Our target is 2-amino-4-hydroxy-6-hydroxymethyldihydropteridine pyrophosphokinase, a bacterial enzyme of folate synthesis. The site is a stretch of helix and strand flanked by loops, where exposed hydrophobic side chains lie among several arginines.

Here is the target's sequence: MNRVFVSLGSNIDSERNLREAVRRLAASCRLLAVSPVYETAPVGNTEQPNYLNAAALVETELTAAELKERVLQVIEGELGRVRTEDKNAPRTIDLDIALYGDAVLDLGPRHIPDPDILRYPHVAVPLADLAPRLRHPETGQTLAEIVRGLPDVGLRRRENIHSSGDQTTDKE

And here is our starting point, a 68-residue minibinder that meets the site with two helices: RKYGNGGNMTDEELIENSLEASEDLFREAEDAEDLERKYEIPRRYLRALLPDEEAIAELDAMYEEFRR

This is the structural model for those sequences.
């Protein structure tokens, strides 16, 4: 079993998409924990909805490549539709492997650990909530130490991501 | 056997798996502060996704057992 941290991000129907992504992760992997959800303003544009970001800790027998291809990309496809005229409402979700145990590896253009852990509070803070004492396999810093070194960008913790209005929203 | 296309797992199965996962995390806790973190985060997850009051009560009871 491999312990994997997955970063989640959404800015379209984001509470519903995060809930659905977590449920689908739990159906495909052993879900151990989900972080608090954080809200950030969209970069350079006030017309888009704010992003919601979270992290999930899962266990799986899948390799990083298998997890990405068979689970994460499948969930993104199911929730982030590309069929524009069909129906509809695009549902955007991003699922990335942030950490795969203590491994350092590349999956095509993606590096694991995710370099964004060292760059962006919206990636690092949810991960540190789950495992503040975990050491980054490349820098040796704990996740808590990494968060302290990142700029304050005004992340807001959303205390409630539950159901008001997001059940039965869409079913095709 | 737990794996399937999204949406296959029942709410009861999700709760059971979440409680089992929480127990494993509690066993790994390094100290009381770490144990509390491992309890509080899953507790919010259960309430937000699966607002089952009995599942929350079971998690709370498990935490109190490990806290001793």
């Amino acid at each position: 079993m491999n312990r994997v941290f997955v970063s989640l991000g959404s800015n379209i129907d984001s509470e519903r998409n995060l809930r659905e992504a977590v449920r689908r992760l739990a159906a495909s992997c052993r879900l151990l924990a989900v972080s608090p959800v954080y809200e950030t303003a969209p970069v350079g544009n006030t017309e888009q909805p704010n992003y919601l970001n979270a992290a999930a800790l899962v266990e799986t027998e899948l390799t990083a490549a298998e997890l990405k291809e068979r689970v994460l990309q499948v969930i993104e496809g199911e929730l982030g539709r590309v069929r524009t005229e069909d129906k509809n409402a695009p549902r955007t979700i991003d699922l990335d492997i942030a950490l795969y145990g203590d491994a350092v590896l590349d999956l095509g253009p993606r590096h694991i650990p995710d370099p964004d852990i060292l760059r962006y509070p919206h990636v690092a803070v949810p991960l540190a909530d789950l495992a503040p004492r975990l050491r980054h396999p490349e820098t040796g810093q704990t996740l808590a130490e990494i968060v302290r070194g990142l700029p304050d960008v005004g992340l807001r913790r959303r205390e409630n991501i539950h159901s008001s209005g997001d059940q039965t929203t869409d079913k095709e | 056997r737990k794996y399937g296309n999204g949406g296959n797992m029942t709410d009861e199965e999700l709760i059971e798996n979440s409680l089992e996962a929480s127990e494993d995390l509690f066993r790994e806790a390094e100290d009381a502060e770490d144990l509390e973190r491992k309890y509080e985060i899953p507790r919010r997850y259960l309430r937000a996704l699966l607002p089952d009051e009995e599942a929350i009560a079971e998690l709370d009871a498990m935490y109190e057992e490990f806290r001793r």

Every structure and binding effect you will meet is computed, and nothing has been measured. Substitutions are always in the binder, and each mutant is built on the best design so far and compared with it.

We begin with glycine in place of Asp11, in the first helix, and glutamate in place of Asp31, in the loop between the helices. These aspartates form salt bridges with the target's Arg23 and Arg133, respectively. The mutant ranks far worse, and no reliable pose emerges. Glycine removes a charge and can loosen a helix, while glutamate holds its charge farther out; either might be responsible.

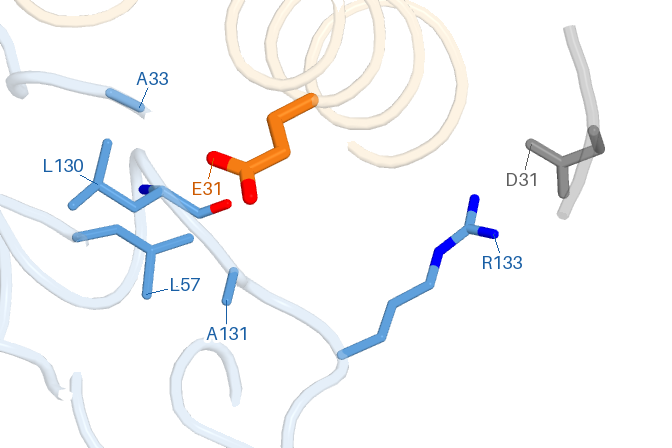
Glutamate in place of Asp31, overlaid on the earlier pose near target Arg133, with the old side chain gray, the new one orange and target residues blue. In every panel, a dashed line is a polar contact in that particular model; the discussion ignores those that don't recur across predictions.

Next come tyrosine in place of Glu20, a first-helix residue whose backbone hydrogen-bonds to target Arg30, and isoleucine in place of Glu30, a loop residue paired with target Arg133. This is a much poorer predicted binder, with no dependable placement. Removing two acids from beside an arginine-rich surface may be the trouble.

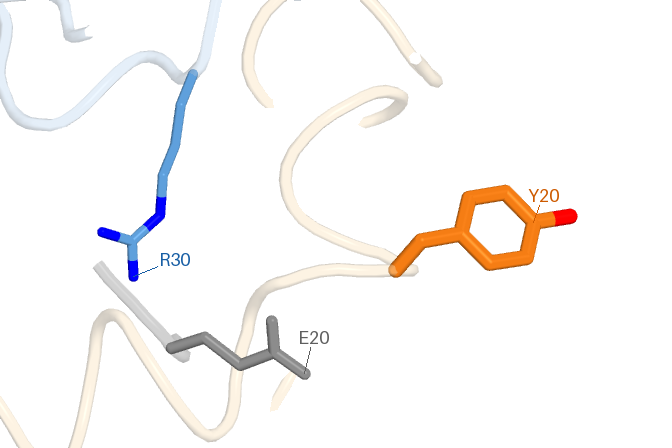
Tyrosine in place of Glu20, overlaid on the earlier pose beside target Arg30.

In the second helix, we try glutamate in place of Arg37, phenylalanine in place of Ile41 and arginine in place of Leu49. Arg37 rests on the target's Pro132, Ile41 on its Asp129 and Leu130, and Leu49 on its Arg19 and Val22. The combination is predicted to be harmful, and its position is uncertain. An arginine near target Arg19 could be repelled, though the other substitutions may contribute.

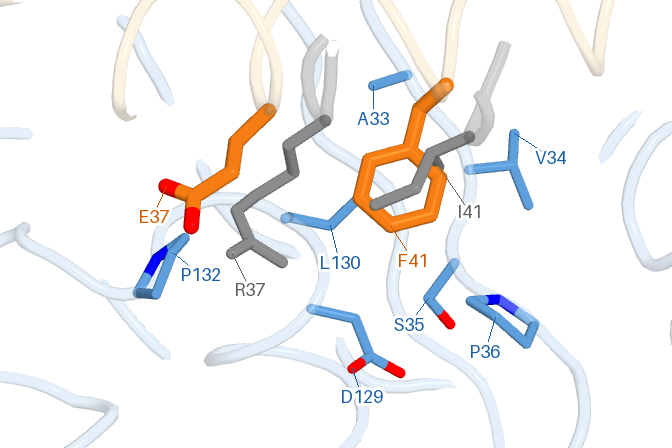
Phenylalanine in place of Ile41 and glutamate in place of Arg37, with target Asp129, Leu130 and Pro132.

Now take tyrosine in place of Asp11, arginine in place of Leu25 and alanine in place of Asp31. The aspartates make the salt bridges we have met, and Leu25, in the first helix, lies against target Leu32. The mutant comes out far behind in the prediction, without a trustworthy pose. Losing two acids while putting a positive charge at a hydrophobic contact plausibly suits this surface badly.

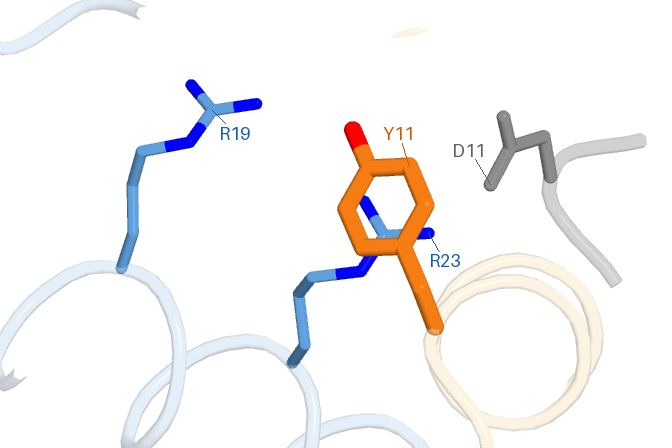
Tyrosine in place of Asp11, overlaid on the earlier pose near target Arg19 and Arg23.

Consider alanine in place of Asp24, which reaches from the first helix to pair with target Arg30. We get a poorer predicted binder, again with no convincing pose. Since this substitution comes alone and alanine generally suits a helix, the missing salt bridge is the likely cause.

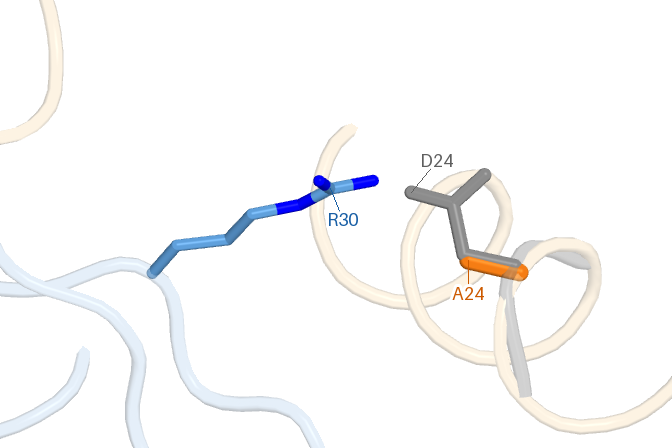
Alanine in place of Asp24, beside target Arg30.

On the same helix, we put isoleucine in place of Ser18, which has no consistent contact with the target. This ranks better and becomes the best design so far. The isoleucine only grazes target Leu31, the pose shifts, and binder residues Leu14, Tyr45 and Ala48 each lose a packing contact. A more hydrophobic helix face may help the binder settle, but the contacts alone don't explain the gain.

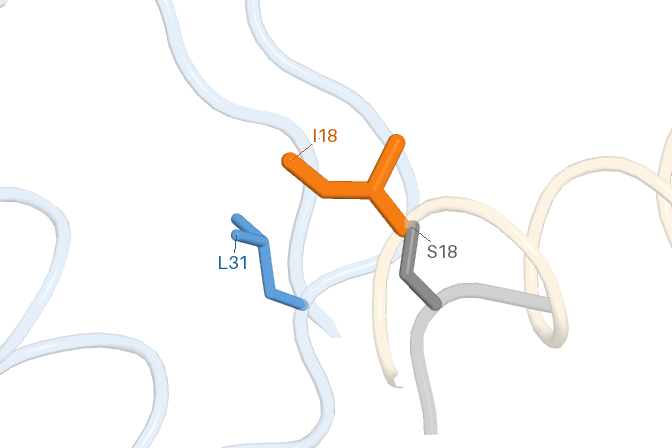
Isoleucine in place of Ser18, near target Leu31.

Then we have glutamate in place of Asn17 and asparagine in place of Ala48, one in each helix. Asn17 just brushes the target's Ala26 and Leu31, and Ala48 its loop from Glu159 to His162. The mutant is expected to be a much stronger binder, and we keep both substitutions. Glu17 hydrogen-bonds to the backbone of target Leu31, while Asn48 bonds to both the backbone and side chain of target Glu159. Turning glancing contacts into hydrogen bonds may help, though we cannot divide the credit.

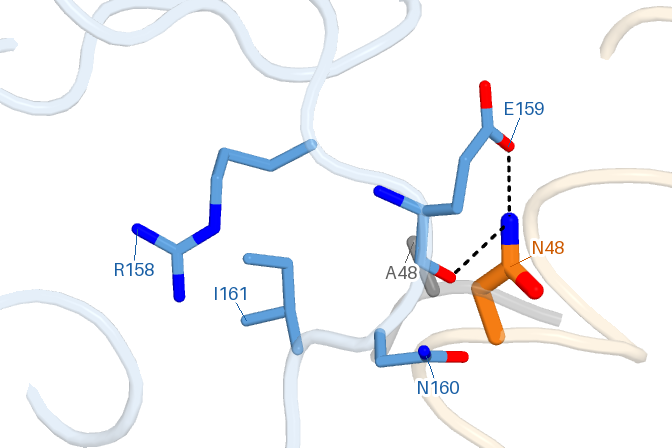
Asparagine in place of Ala48, with target Arg158, Glu159, Asn160 and Ile161.

Our next mutant has tryptophan in place of Lys2, leucine in place of Ala21 and methionine in place of Glu30. Lys2, in the opening loop, skims target Arg30; Ala21, in the first helix, sits against target Leu32; and Glu30 pairs with target Arg133. It ranks far worse and cannot be placed with confidence. Leucine may crowd a snug spot, and this is also the second large setback involving the loss of Glu30.

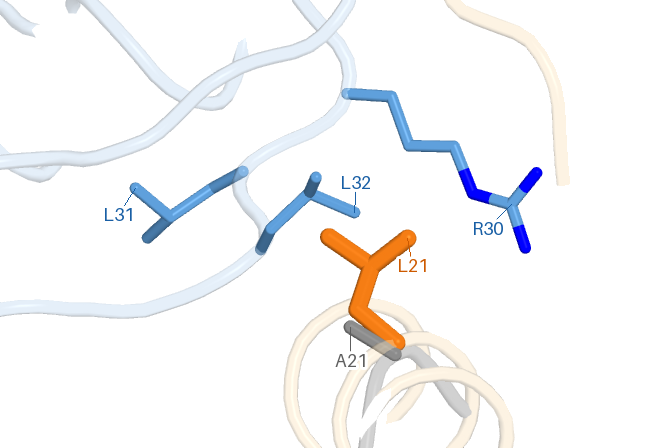
Leucine in place of Ala21, with target Arg30, Leu31 and Leu32.

In the opening loop, we try leucine in place of Asn8 and proline in place of Met9. Asn8 has no lasting target contact, while Met9 lies on the target's Ala26 and Ala27 and hydrogen-bonds through its backbone to Arg23. The pair is predicted to be helpful, so it is carried forward. Leu8 lies along target Arg23 and Arg24, and Pro9 keeps the backbone bond while resting on target Arg23 and Ala27. Binder Asn48 also gains a backbone bond with target His162. Proline may stiffen the loop, and arginine's hydrocarbon stem offers a surface for packing.

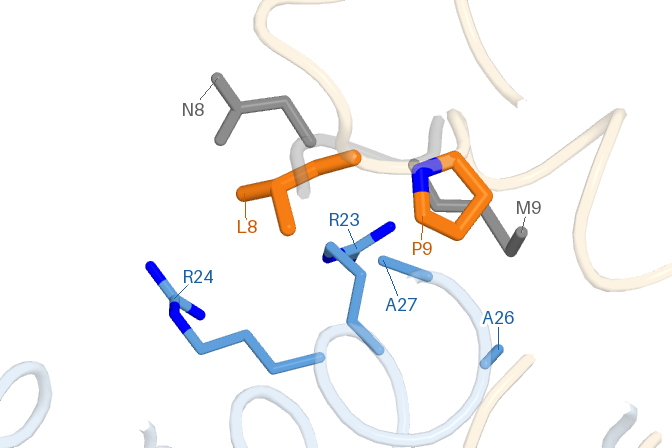
Proline in place of Met9 and leucine in place of Asn8, with target Arg23, Arg24, Ala26 and Ala27.

What about isoleucine in place of Pro9, with glutamate in place of Leu50? The proline makes the contacts just described, and Leu50, just past the second helix, has no regular target partner. We expect a much weaker binder, and the pose is unreliable. Perhaps the opening loop dislikes a side chain branched so near its backbone, or Leu50 supports the binder's own fold.

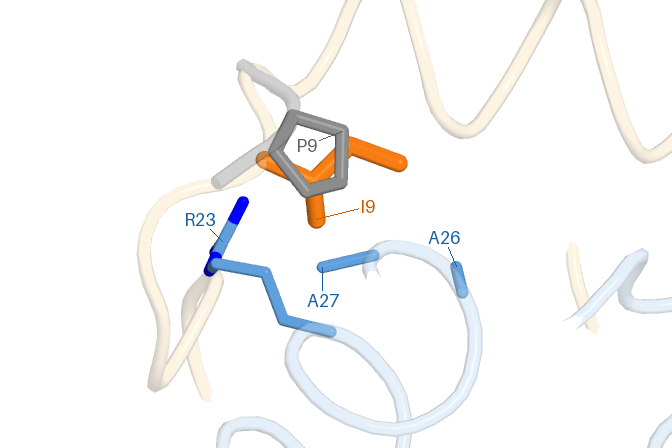
Isoleucine in place of Pro9, overlaid on the earlier pose with target Arg23, Ala26 and Ala27.

We turn to serine in place of Asp24, the partner of target Arg30, and leucine in place of Arg44. From the second helix, Arg44 pairs with target Glu159 and lies against target Pro36 and the like-charged Arg157. This mutant comes out behind in the prediction. Ser24 hardly reaches the target arginine, and Leu44 keeps the packing without the salt bridge. Given the earlier alanine result, the loss of Asp24 is a reasonable suspect.

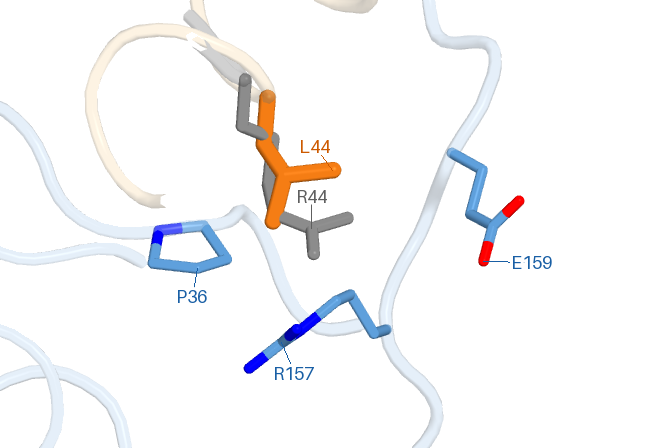
Leucine in place of Arg44, with target Pro36, Arg157 and Glu159.

Now we put histidine in place of Lys2 and histidine in place of Asn48. Lys2 lightly touches the target's Ala26 and Arg30, and Asn48 hydrogen-bonds to its Glu159 and His162. The change is predicted to be harmless but no help, so we don't keep it. His2 finds no steady partner, while His48 bonds to target Glu159, apparently an adequate stand-in for asparagine.

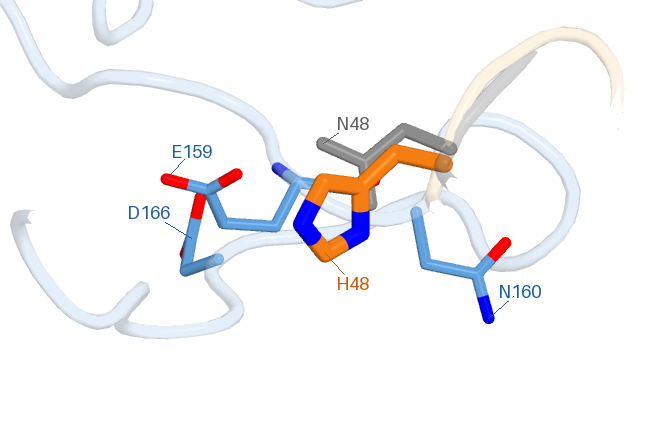
Histidine in place of Asn48, with target Glu159, Asn160 and Asp166.

Along the second helix come glutamine in place of Pro42, aspartate in place of Arg44 and methionine in place of Leu49. Pro42 has no stable target contact, Arg44 pairs with target Glu159 but sits near target Arg157, and Leu49 now rests on target Val37 and Ile161. This is a better predicted binder, and all three join the best design so far.

Gln42 hydrogen-bonds to the backbone of target Leu32, Asp44 forms a salt bridge with target Arg157, and Met49 stays on target Ile161. Elsewhere, binder Ile18 and Tyr45 gain packing on the target's Leu31 and Val22, and binder Arg37 bonds to the backbone of target Asp129. Turning repulsion into attraction and removing a proline from a helix are both plausible reasons, though neither is tested alone.

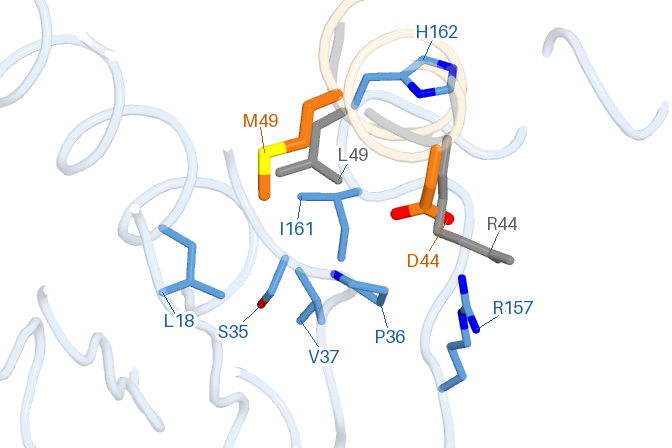
Methionine in place of Leu49 and aspartate in place of Arg44, with target Pro36, Val37, Arg157 and Ile161.

Back on the first helix, we try arginine in place of Glu17, which bonds to the backbone of target Leu31, and phenylalanine in place of Leu25, which touches target Leu32. The ranking is about the same, and neither is retained. Arg17 loses the hydrogen bond, Phe25 moves onto target Ala33, and binder Ile18 picks up target Leu32. The rearranged packing may compensate, or that bond may matter little.

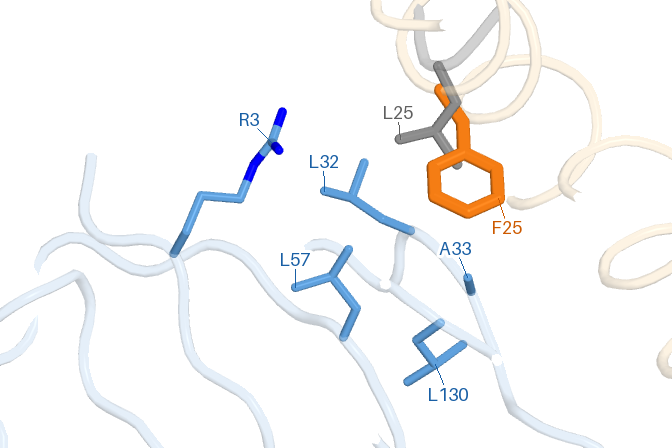
Phenylalanine in place of Leu25, with target Arg3, Leu32 and Ala33.

Two reversions follow: asparagine in place of Leu8, which lies on target Arg23 and Arg24, and alanine in place of Asn48, which grips the target from Glu159 to His162. The mutant comes out level in the prediction and is set aside. Asn8 still touches target Arg23, and Ala48 keeps backbone bonds with target Ile161 and His162. Those bonds need no particular side chain, which may explain why a residue that arrived with a large gain can now be spared.

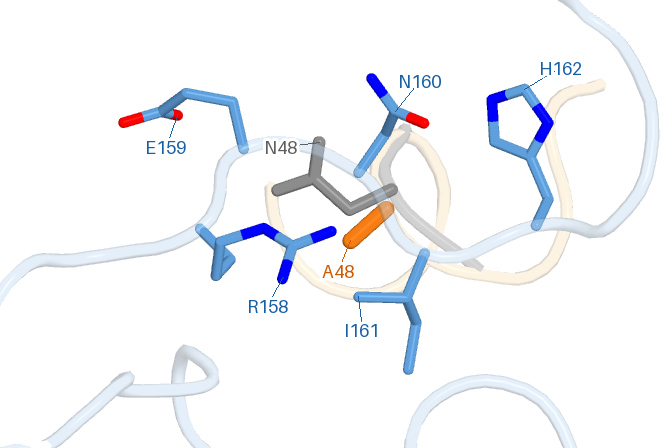
Alanine in place of Asn48, with the target loop from Arg158 to His162.

Here are tyrosine in place of Glu17 and tryptophan in place of Gln42, residues that bond to the backbone of target Leu31 and Leu32, respectively. The result is expected to be a weaker binder. Both rings preserve those bonds and add packing, with Trp42 covering the target from Leu31 to Val34. Yet binder residues Pro9, Ile18 and Ala21 lose contacts, so the added bulk may displace a closer fit.

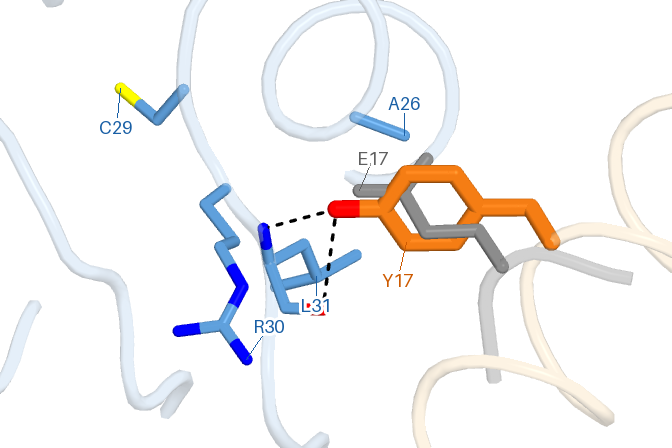
Tyrosine in place of Glu17, with target Ala26, Cys29, Arg30 and Leu31.

We next combine histidine in place of Asp11, arginine in place of Glu17 and aspartate in place of Glu33, in the second helix. The original residues engage the target's Arg23, Leu31 backbone and Arg133, in that order. Predicted binding is essentially unchanged, and the best design so far stands. His11 loses contact, Arg17 bonds to the backbone of target Ala26, and Asp33 scarcely reaches target Arg133. Two salt bridges thus seem dispensable here, which shifts suspicion for the early setbacks toward changing Asp31.

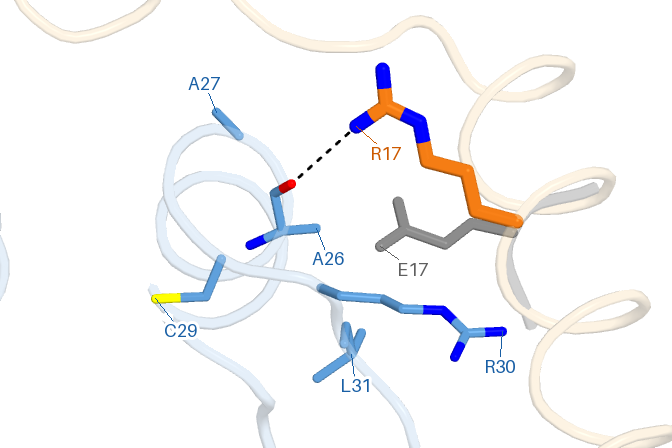
Arginine in place of Glu17, with target Ala26, Arg30 and Leu31.

Now take glycine in place of Glu20, alanine in place of Leu25 and valine in place of Tyr45. Glu20 grazes the target's Arg30, Leu25 touches its Leu32, and Tyr45, in the second helix, covers its Val22 and Val34. This mutant ranks about the same and is not adopted. Gly20 and Ala25 have no steady contacts, while Val45 keeps target Val34. Binder Leu14 and Ile41 gain packing on target Val22 and Leu130, perhaps offsetting the smaller side chains.

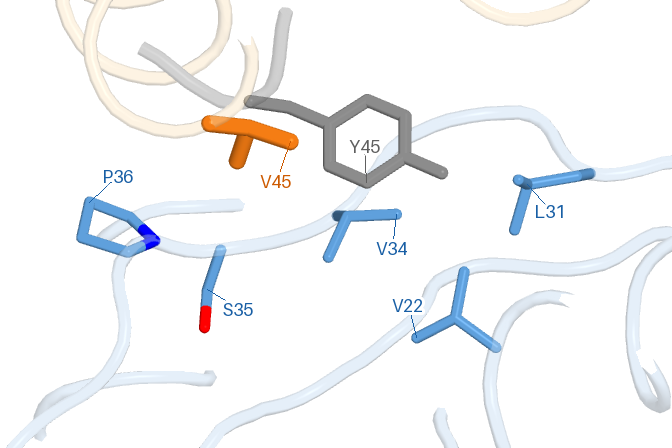
Valine in place of Tyr45, with target Val22, Leu31 and Val34.

The best design overall therefore carries Leu8, Pro9, Glu17, Ile18, Gln42, Asp44, Asn48 and Met49. It ranks far better than the start, and its interface is predicted with confidence.

Its sequence is: RKYGNGGLPTDEELIEEILEASEDLFREAEDAEDLERKYEIQRDYLRNMLPDEEAIAELDAMYEEFRR

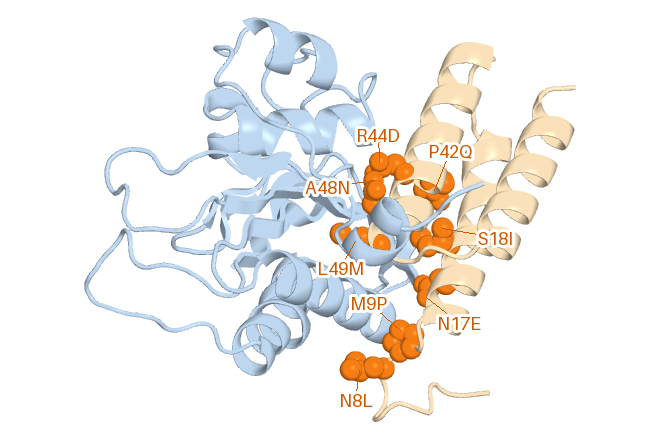
The final complex, with the target pale blue, the binder pale orange and the side chains that differ from the start as orange spheres.

So what does this target want? The predictions favor acids facing its arginines. The clearest case is binder Asp24 against target Arg30. Binder Glu30 and Asp31 against target Arg133, and Asp44 against target Arg157, have support only from combined substitutions.

They also favor modestly sized hydrophobic residues: isoleucine at binder position 18 by target Leu31 and, less certainly, alanine at 21 by target Leu32 and proline at 9 against the target's helix. Hydrogen bonds to the target's backbone from binder positions 17, 42 and 48 round out the interface, although 17 and 48 accept quite different side chains, and 25 and 45 can shrink.

What the predictions discourage is stripping the acids from binder positions 24, 30 and 31, or putting large rings at 17 and 42 together, even when those rings add contacts of their own.